# Recognizing a strand edge and its flanking helices on prefoldin subunit beta

An exposed β-strand beside a pair of helices poses a mixed chemical problem. The strand offers backbone hydrogen bonds that demand a particular geometry, while the helices present nonpolar patches interspersed with charged side chains. Such a site on prefoldin subunit beta from a Halobacteriales archaeon was the target of an 86-residue minibinder.

Target sequence: MSEQLTPEAREKLENLQAFQSKAQQVTVQKHHAEAQLAENKSALSVLSKAEKDATLYRHVGNLLVETDSKSAEEDLNQRVEALEVRLQTLNKQSERIQKQFETLQKEIQEILNIS

Starting binder sequence: SAERRPAPDLEGDPLLLTFDDDGRPFIAQIEFEPEDDPDLRRARVYLVDADGERREIGAFDGVNPASDMQKALEKAREAFEAYKAQ

Modelled complex:
């Protein structure tokens, strides 16, 4: 076996490292979206414990305006739904990257095992 | 539209739903301490988590919520922004 890699093997190893870097980026994005989802659900939990007619305020531009808990919950639910869609997309992307990584890893193993 | 209203009785401490620049939601609560002179009433600002536990993030006084709830809410927002900057 040569001590130096062929150009093909070297290129595949570089591509493997690129896929691993991309997988790490997608993992970071998933963790960020999961934290946002948990935060939105946490805010919903706080509001659900408040009385239905509790005084609640939120920002509108530079002003803080009175809102009801139903309207605030609807806004938070819309944000949750958007984050769930984003997580579904990120999960699919993560699965594709993992499959491509495994395929390339097998190709490299086959090249290195030629005797 | 935004129509100003008198502050509620102290039994119902107001909640503030705010979002940071990244769209992250926070629930804050303003708790007004009992005080005979409402212009001297001290208030504490808390962040509220999902378990109902509160973390005090600031305090202020010199604001009468019965006459100027918008100013009280602005002071609570200032406490929140100072907390985020840490």
């Amino acid at each position: 076996m040569s001590e130096q890699l062929t150009p093909e093997a070297r290129e595949k190893l570089e591509n493997l490292q690129a896929f691993q870097s991309k997988a790490q980026q997608v993992t970071v994005q998933k963790h960020h979206a999961e934290a946002q989802l948990a935060e939105n659900k946490s805010a919903l939990s706080v509001l659900s414990k408040a009385e239905k007619d509790a005084t609640l305020y939120r920002h509108v531009g530079n002003l803080l305006v009175e809102t009801d808990s139903k309207s605030a919950e609807e806004d938070l639910n819309q944000r949750v739904e958007a984050l769930e869609v984003r997580l579904q997309t990120l999960n699919k992307q993560s699965e594709r990257i993992q499959k491509q990584f495994e395929t390339l890893q097998k190709e490299i193993q086959e090249i290195l095992n030629i005797s | 539209s935004a129509e100003r209203r008198p502050a509620p009785d102290l039994e119902g401490d107001p909640l503030l739903l705010t979002f940071d620049d990244d769209g992250r939601p926070f629930i804050a609560q303003i708790e007004f301490e009992p005080e005979d002179d409402p212009d001297l009433r001290r208030a504490r600002v808390y962040l509220v988590d999902a378990d109902g536990e509160r973390r005090e993030i600031g305090a202020f006084d010199g604001v009468n919520p019965a006459s100027d709830m918008q100013k009280a809410l602005e002071k609570a927002r200032e406490a929140f922004e100072a907390y985020k900057a840490q």

Every structure and outcome described here reflects a computed view of the interface, and none was measured in a laboratory.

In the starting model, the binder's first strand paired with the target's strand edge, binder L15 and L17 supplying backbone hydrogen bonds to the stretch from target T55 to Y57. The binder's second strand laid P25 and I27 against the target's helices, and its own helix brought M69 and L73 against target Y57. Each trial made substitutions in the best design so far, always on the binder.

## The paired strand and its surroundings

Trial 1 combined P8V, L15A and F19A. Binder P8 had grazed target T55, L15 had rested its side chain on target L56, and F19 had lain against target L76 and R79. In the prediction, the set appeared highly detrimental to binding. The variant could not be placed reliably on the target. Cutting two large nonpolar side chains back to methyl groups probably removed much buried surface, although no single substitution could be blamed.

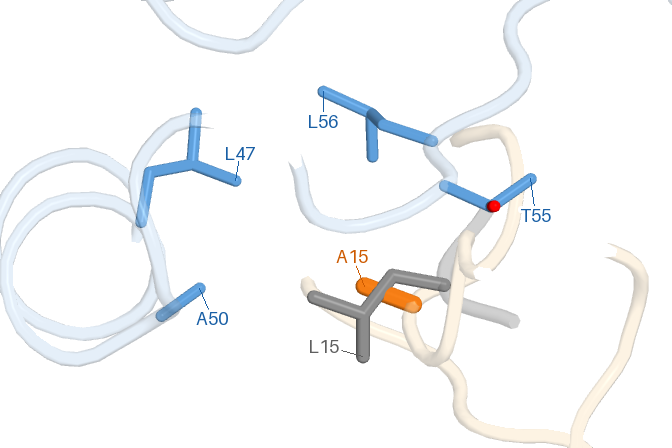
L15A is laid onto the earlier pose near target L47, T55 and L56, with the old side chain gray, the new one orange and target residues blue. Here and below, any dashes link polar atoms that lie close in one sampled model; the description keeps to bonds found in a majority of the models.

Trial 2 introduced G23D, Q29A and A72I. Binder G23 had only brushed target R79, and neither Q29 nor A72 had made a lasting contact. Compared with the starting design, these substitutions produced tighter predicted binding, and all three were carried forward. The new D23 formed a salt bridge with target R79, while A29 and I72 stayed clear of the target. Pairing a carboxylate with the arginine was the most visible explanation, but the other two changes might have helped through the binder's own fold.

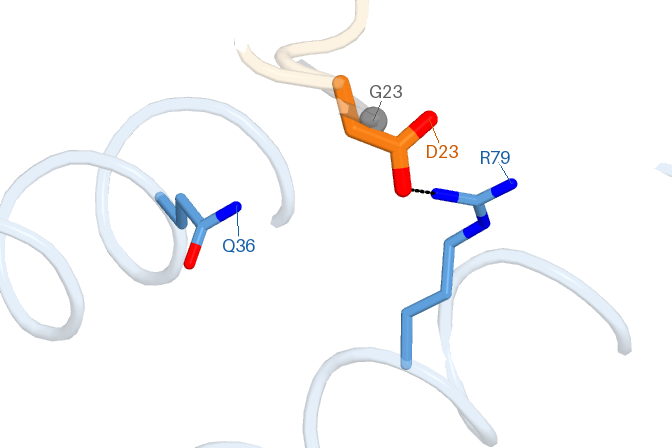
G23D is shown with target Q36 and R79.

Trial 3 made the single substitution L17T, at a residue whose backbone had hydrogen-bonded to that of target Y57. Against the best design so far, the variant was predicted to bind far more weakly, and no dependable arrangement of the complex emerged. Threonine offers the same backbone groups as leucine, so the loss pointed to the side chain. A shorter, more polar group may have filled the space beside the paired strands poorly.

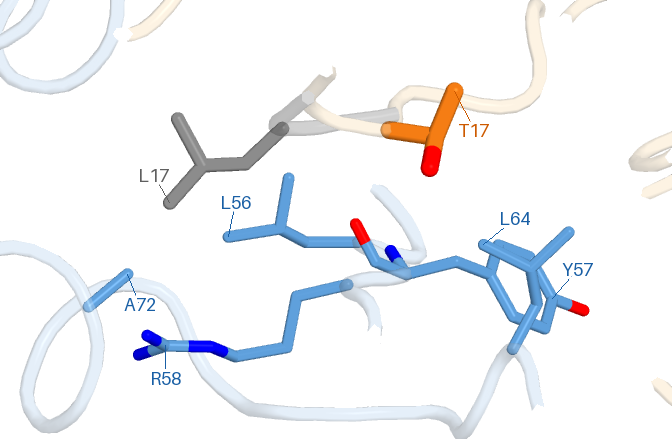
L17T is overlaid on the earlier pose beside target L56, Y57, R58 and A72.

Trial 4 joined L15V, V48I and E74L. Binder L15 had contacted target L56, V48 had met target V46, and E74 had just reached target L64. With these substitutions, the modelled complex seemed more loosely bound. Yet V15 retained the strand pairing and the contact with target L56, I48 still met target V46, and L74 settled against target L64. The contacts did not explain the decline.

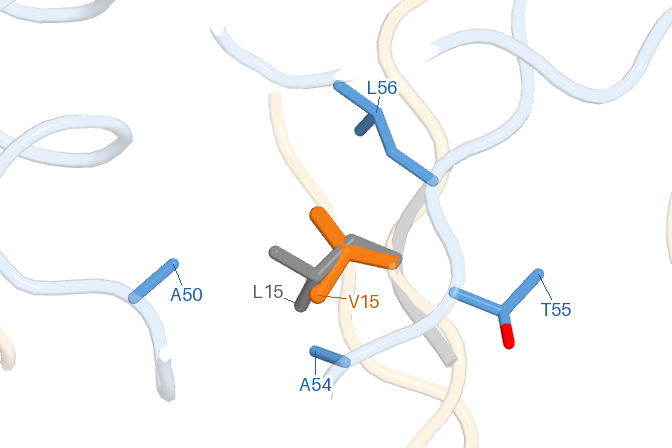
L15V is shown with target A50, A54, T55 and L56.

Trial 5 tested L17A, replacing the leucine that paired with target Y57. The substitution appeared severely detrimental to predicted binding, and the binder's position became uncertain. Because alanine adds no polar group, threonine's hydroxyl was unlikely to have been the whole problem earlier. Loss of leucine's nonpolar bulk fitted both results.

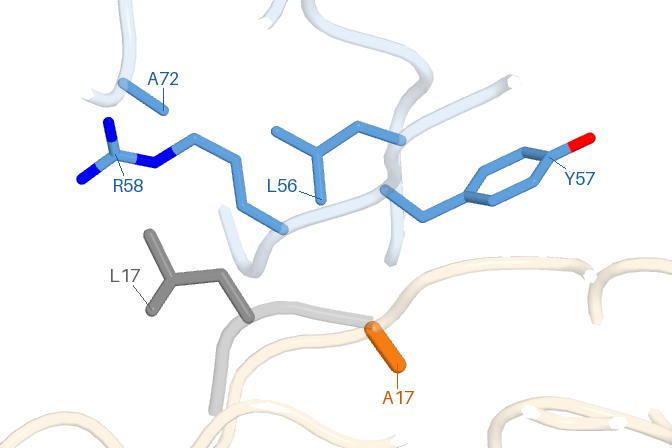
L17A is superimposed on the earlier pose with target L56, Y57, R58 and A72.

## The loops at the rim

Trial 6 brought together E11D, D22G and D51H. Binder E11 and D51 had made glancing contact with target E51 and K49, respectively, and D22 had formed a backbone hydrogen bond to target Q36. Relative to the best design so far, the combination produced much looser computed binding, with no well-defined docking. Glycine may have made the turn at position 22 too mobile, or removing an acid near target K49 may have cost some attraction. The trial could not separate these possibilities.

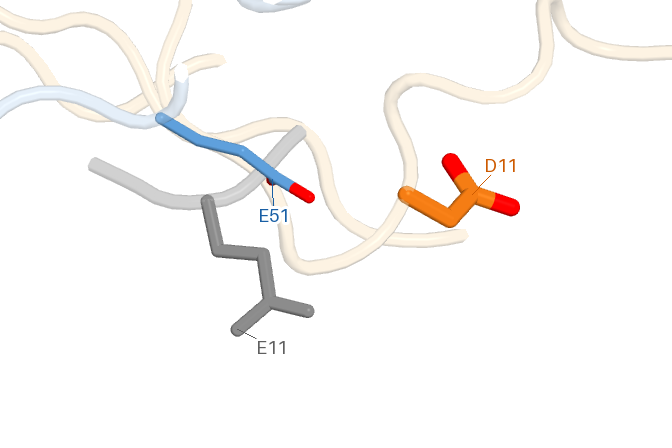
E11D is laid onto the earlier pose next to target E51.

Trial 7 comprised E11Q, G12A and A50E. Binder E11 had skimmed target E51, and G12 had lacked a regular partner. Binder A50 had sat against target S42, with backbone hydrogen bonds to target S45 and K49. This variant was expected to bind far more weakly than the best design so far, and its placement was unresolved. Glutamate might have been awkward so close to the target helix, but losing a loop glycine could also have strained the binder.

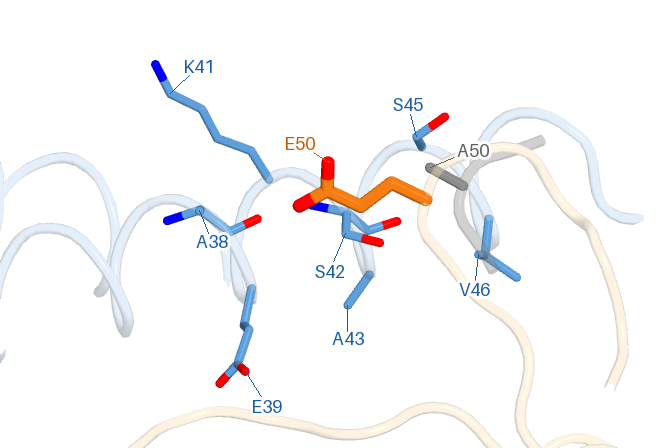
A50E is overlaid on the earlier pose near target E39, S42, S45 and V46.

## The first strand, opposite target Y57 and H59

Trial 8 placed L17V at the backbone partner of target Y57. With valine there, the predicted complex seemed much more loosely bound and had no trustworthy geometry. Valine is nonpolar and generally favors β-strands, so those properties were apparently insufficient. The position seemed to need leucine's longer reach or its particular shape.

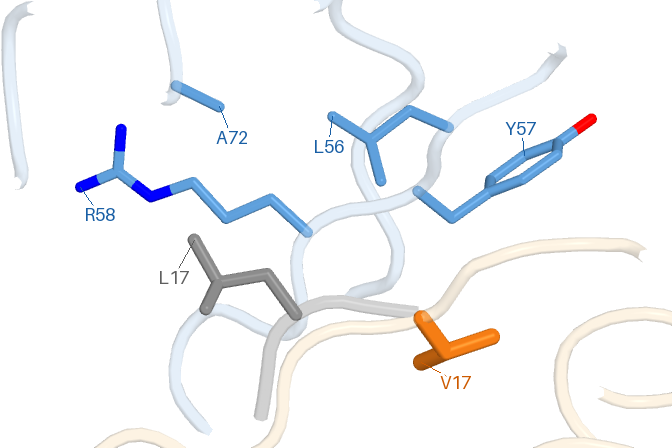
L17V is shown with target L56, Y57, R58 and A72.

Trial 9 combined L15T, L17I and D23N. The two binder leucines had provided the strand pairing, and D23 the salt bridge to target R79. Together the substitutions appeared strongly detrimental to modelled binding. The backbone pairing survived, and N23 touched target Q36, made a backbone hydrogen bond to target N40 and hydrogen-bonded to target R79. However, the salt bridge was gone, as was a contact between binder Q70 and target L64. The missing charge and the β-branched replacements for leucine were both plausible causes.

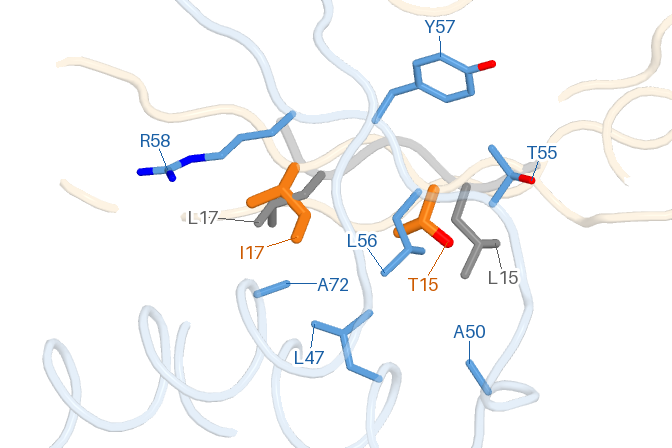
L15T and L17I are shown with target L47, T55, L56, Y57 and R58.

Trial 10 made T18L, at a threonine that in the best design so far had only grazed target H59. This substitution produced tighter predicted binding and was carried forward. L18 itself still made little contact with target H59. Elsewhere, binder R24 gained contact with target A35, and binder F26 with target E39. Binder L16 and Q70 eased away from target Y57 and L64, respectively, and binder A50 lost its hydrogen bond to target S45. Leucine may have subtly altered how the sheet sat on the target, since its own contacts did not account for the gain.

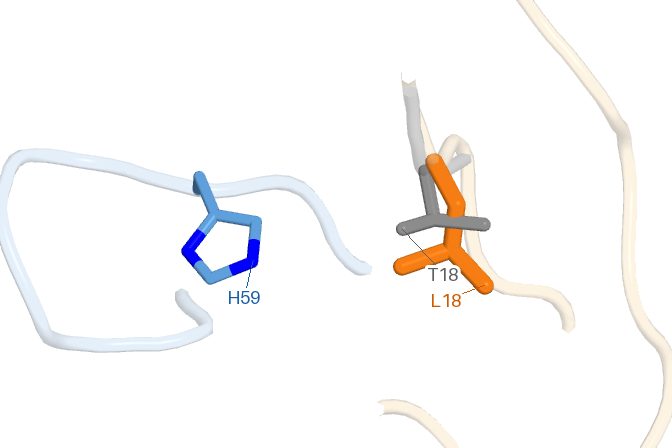
T18L is shown beside target H59.

## Where the binder's sheet meets the target's helices and strands

Trial 11 introduced P25Q. The binder's proline had nestled among target E39, N40, A43 and L76. Set against the best design so far, which now included L18, the variant was predicted to bind far more weakly. Q25 made a backbone hydrogen bond to target N40 and contacted target N40, L76 and R79, but the binder shifted, and its L16 took over from L15 in pairing with target T55. A long polar side chain probably could not occupy the compact ring's seat without displacing the sheet.

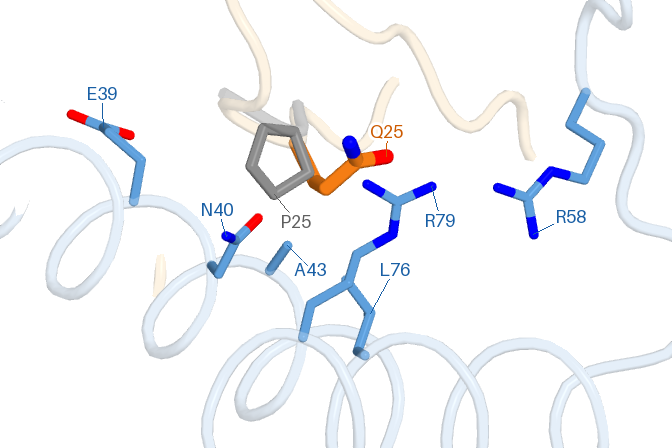
P25Q is shown among target E39, N40, A43, L76 and R79.

Trial 12 tested L16F, at a leucine then in light contact with target L56, Y57 and L64. With phenylalanine, the computed complex seemed far more loosely bound. The ring did press against target Y57 and L64, and other gains included a salt bridge from binder R24 to target E39. However, binder L15 lost its contact with target L56, L17 its contact with target R58, and D22 its hydrogen bond to target Q36. The larger side chain apparently won local packing at the expense of its neighbors.

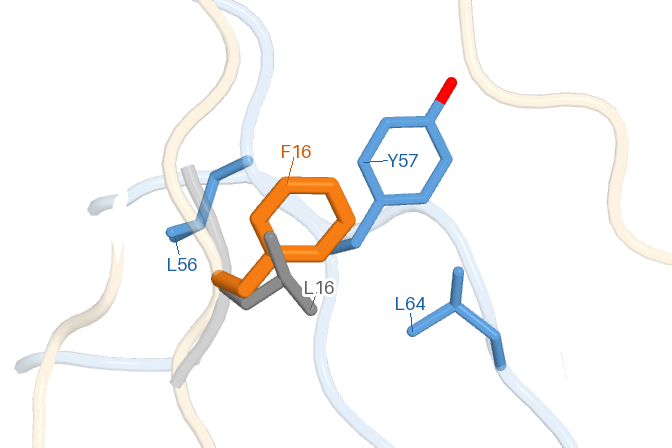
L16F is shown with target L56, Y57 and L64.

Trial 13 grouped D13E, F19Q and D22A. Binder D13 had brushed target A54 and T55, F19 had leaned on target R79, and D22 had hydrogen-bonded to target Q36. The group appeared very detrimental to predicted binding. E13 behaved much as aspartate had, but Q19 merely skimmed target R58 and R79, A22 lost the hydrogen bond, and binder R24 left target A35. Removing the aromatic face from the arginine and altering the nearby turn could each have loosened this end of the interface.

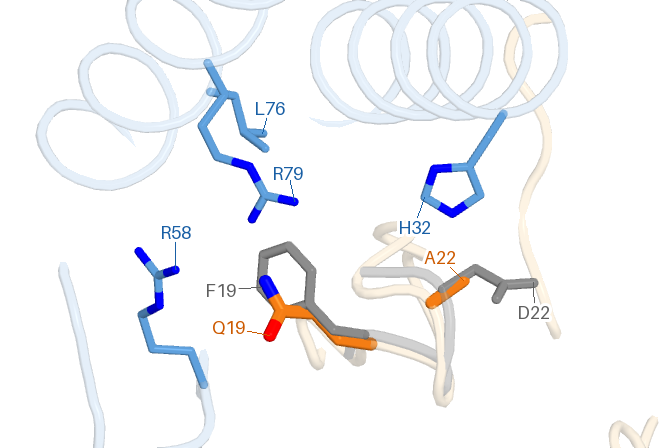
F19Q and D22A are shown with target H32, R58, L76 and R79.

Trial 14 made P25L, replacing the proline seated against target E39, N40, A43 and L76. Compared with the best design so far, leucine produced much looser modelled binding, and the binder found no convincing position. Since a nonpolar replacement also fared badly, glutamine's polarity was probably not the sole cause of its result. Proline's small size, its constraint on the backbone, or both seemed to matter.

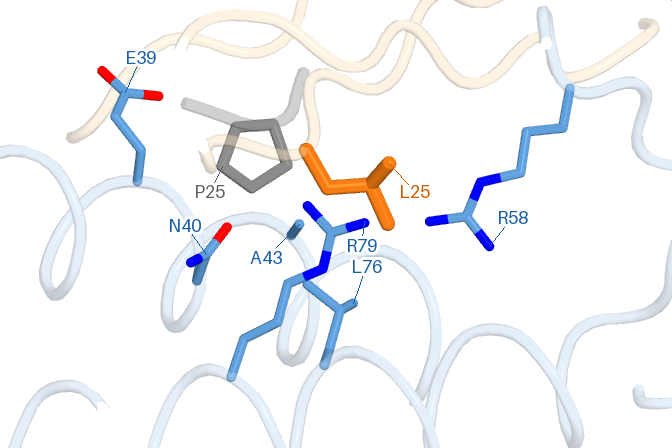
P25L is shown among target E39, N40, A43 and L76.

Trial 15 combined L17V, F19E and I27L. Binder L17 had paired with target Y57 and touched target R58, F19 had covered target R79, and I27 had met the nonpolar patch of target A43, V46 and L47. The variant was computed to bind far more weakly than the best design so far, with no reliable docked structure. L17V alone had been very damaging in an earlier design, so little could be concluded about its companions, except that an acid near target R79 did not rescue the set.

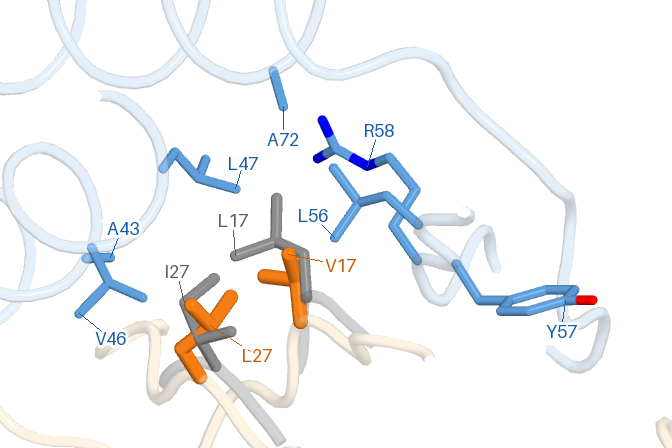
L17V and I27L are shown with target A43, V46, L47, Y57 and R58.

## The ends of the strand pair and the adjoining loops

Trial 16 introduced L18K, where leucine had lightly touched target H59. With lysine, the predicted complex seemed much more loosely bound, and its arrangement was left in doubt. A positive charge near target R58 and R79 may have been repelled. That inference was consistent with both uncharged residues, threonine and leucine, having been tolerated here.

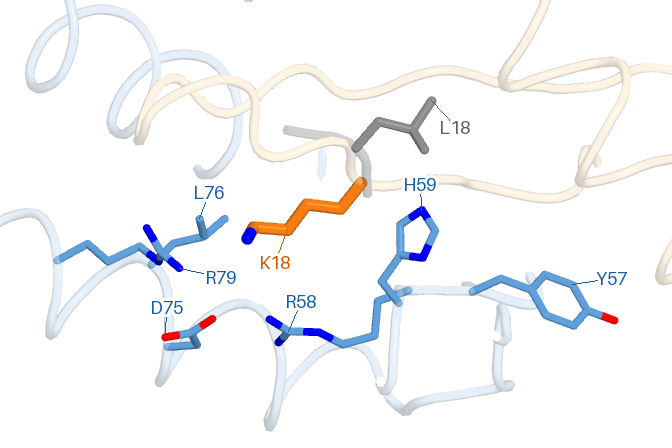
L18K is laid onto the earlier pose near target R58, H59, D75 and R79.

Trial 17 comprised D22T, F26A and A50E. Binder D22 had hydrogen-bonded to target Q36, F26 had rested on target E39, and A50 had engaged target S42 and K49. In the model, the set appeared greatly detrimental to binding. E50 preserved alanine's contacts, but T22 and A26 had no lasting partners, and the binder slid so that L16 replaced L15 opposite target T55. Losses along the target helix may have permitted the slip, although the individual effects were not isolated.

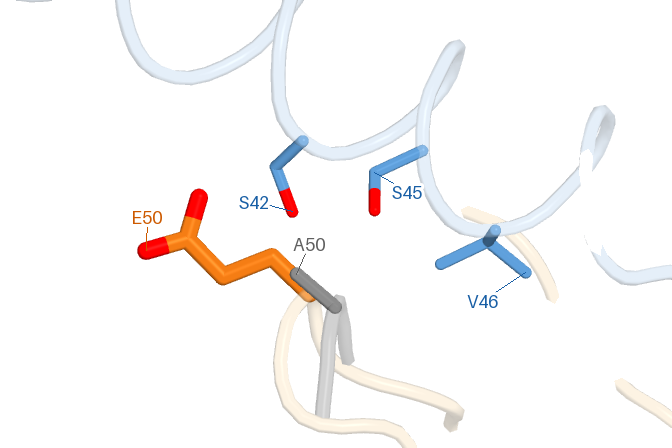
A50E is shown with target S42, S45 and V46.

Trial 18 tested L15M. The binder's leucine had paired with the backbone of target T55 and Y57 while lying against target L56. Methionine produced far looser predicted binding than the best design so far. The binder moved: M15 lay against target Y57, L16 took over the strand pairing from L15 and L17, and binder D13 approached the like-charged target D53. Methionine is similar to leucine in size and is also nonpolar, so leucine's branched shape probably helped hold the strands in register.

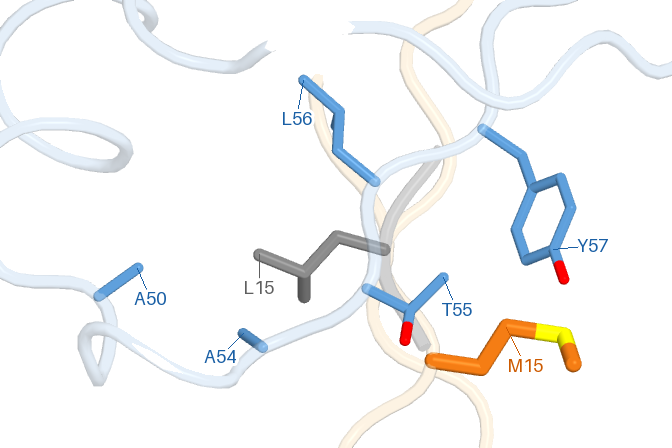
L15M is shown with target A54, T55, L56 and Y57.

## The interface as a whole

The best design overall came from trial 10 and carried T18L, G23D, Q29A and A72I. Its predicted binding was far better than that of the starting design, and its interface was modelled with confidence.

Final binder sequence: SAERRPAPDLEGDPLLLLFDDDDRPFIAAIEFEPEDDPDLRRARVYLVDADGERREIGAFDGVNPASDMQKILEKAREAFEAYKAQ

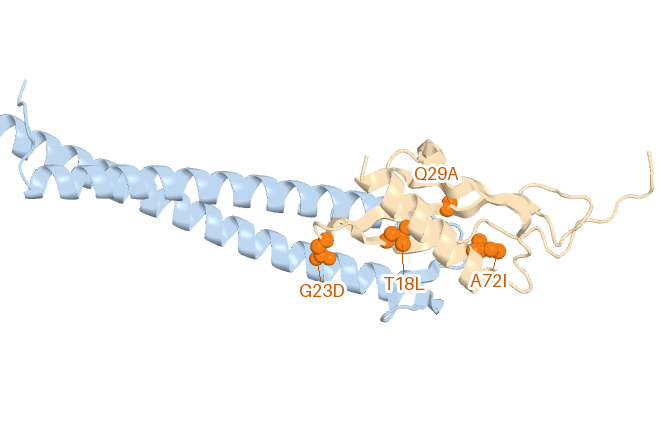
The whole final complex is shown with the target pale blue, the binder pale orange and the side chains that differ from the start as orange spheres.

The predictions favored a binder strand paired in a fixed register with target T55 and Y57, with leucine at binder positions 15 and 17. Single substitutions argued against methionine at 15 and against alanine, valine or threonine at 17. Leucine was also preferred to phenylalanine at 16, and to threonine and especially lysine at 18.

Against the target's helices, the predictions favored a compact proline at binder position 25 over longer side chains, whether polar or nonpolar. The best design also placed an aromatic ring at 19 and a carboxylate at 23 beside target R79, isoleucine at 27 on the nonpolar patch, and aspartate at 22 in the turn near target Q36. Evidence for those four positions came only from combined substitutions and was less certain.

The changes to avoid, on these predictions, were shrinking or reshaping the strand's leucines, adding bulk at binder position 16 or 25, and placing a positive charge at 18. New contacts brought no predicted advantage when they came with a slipped strand or the loss of its established packing.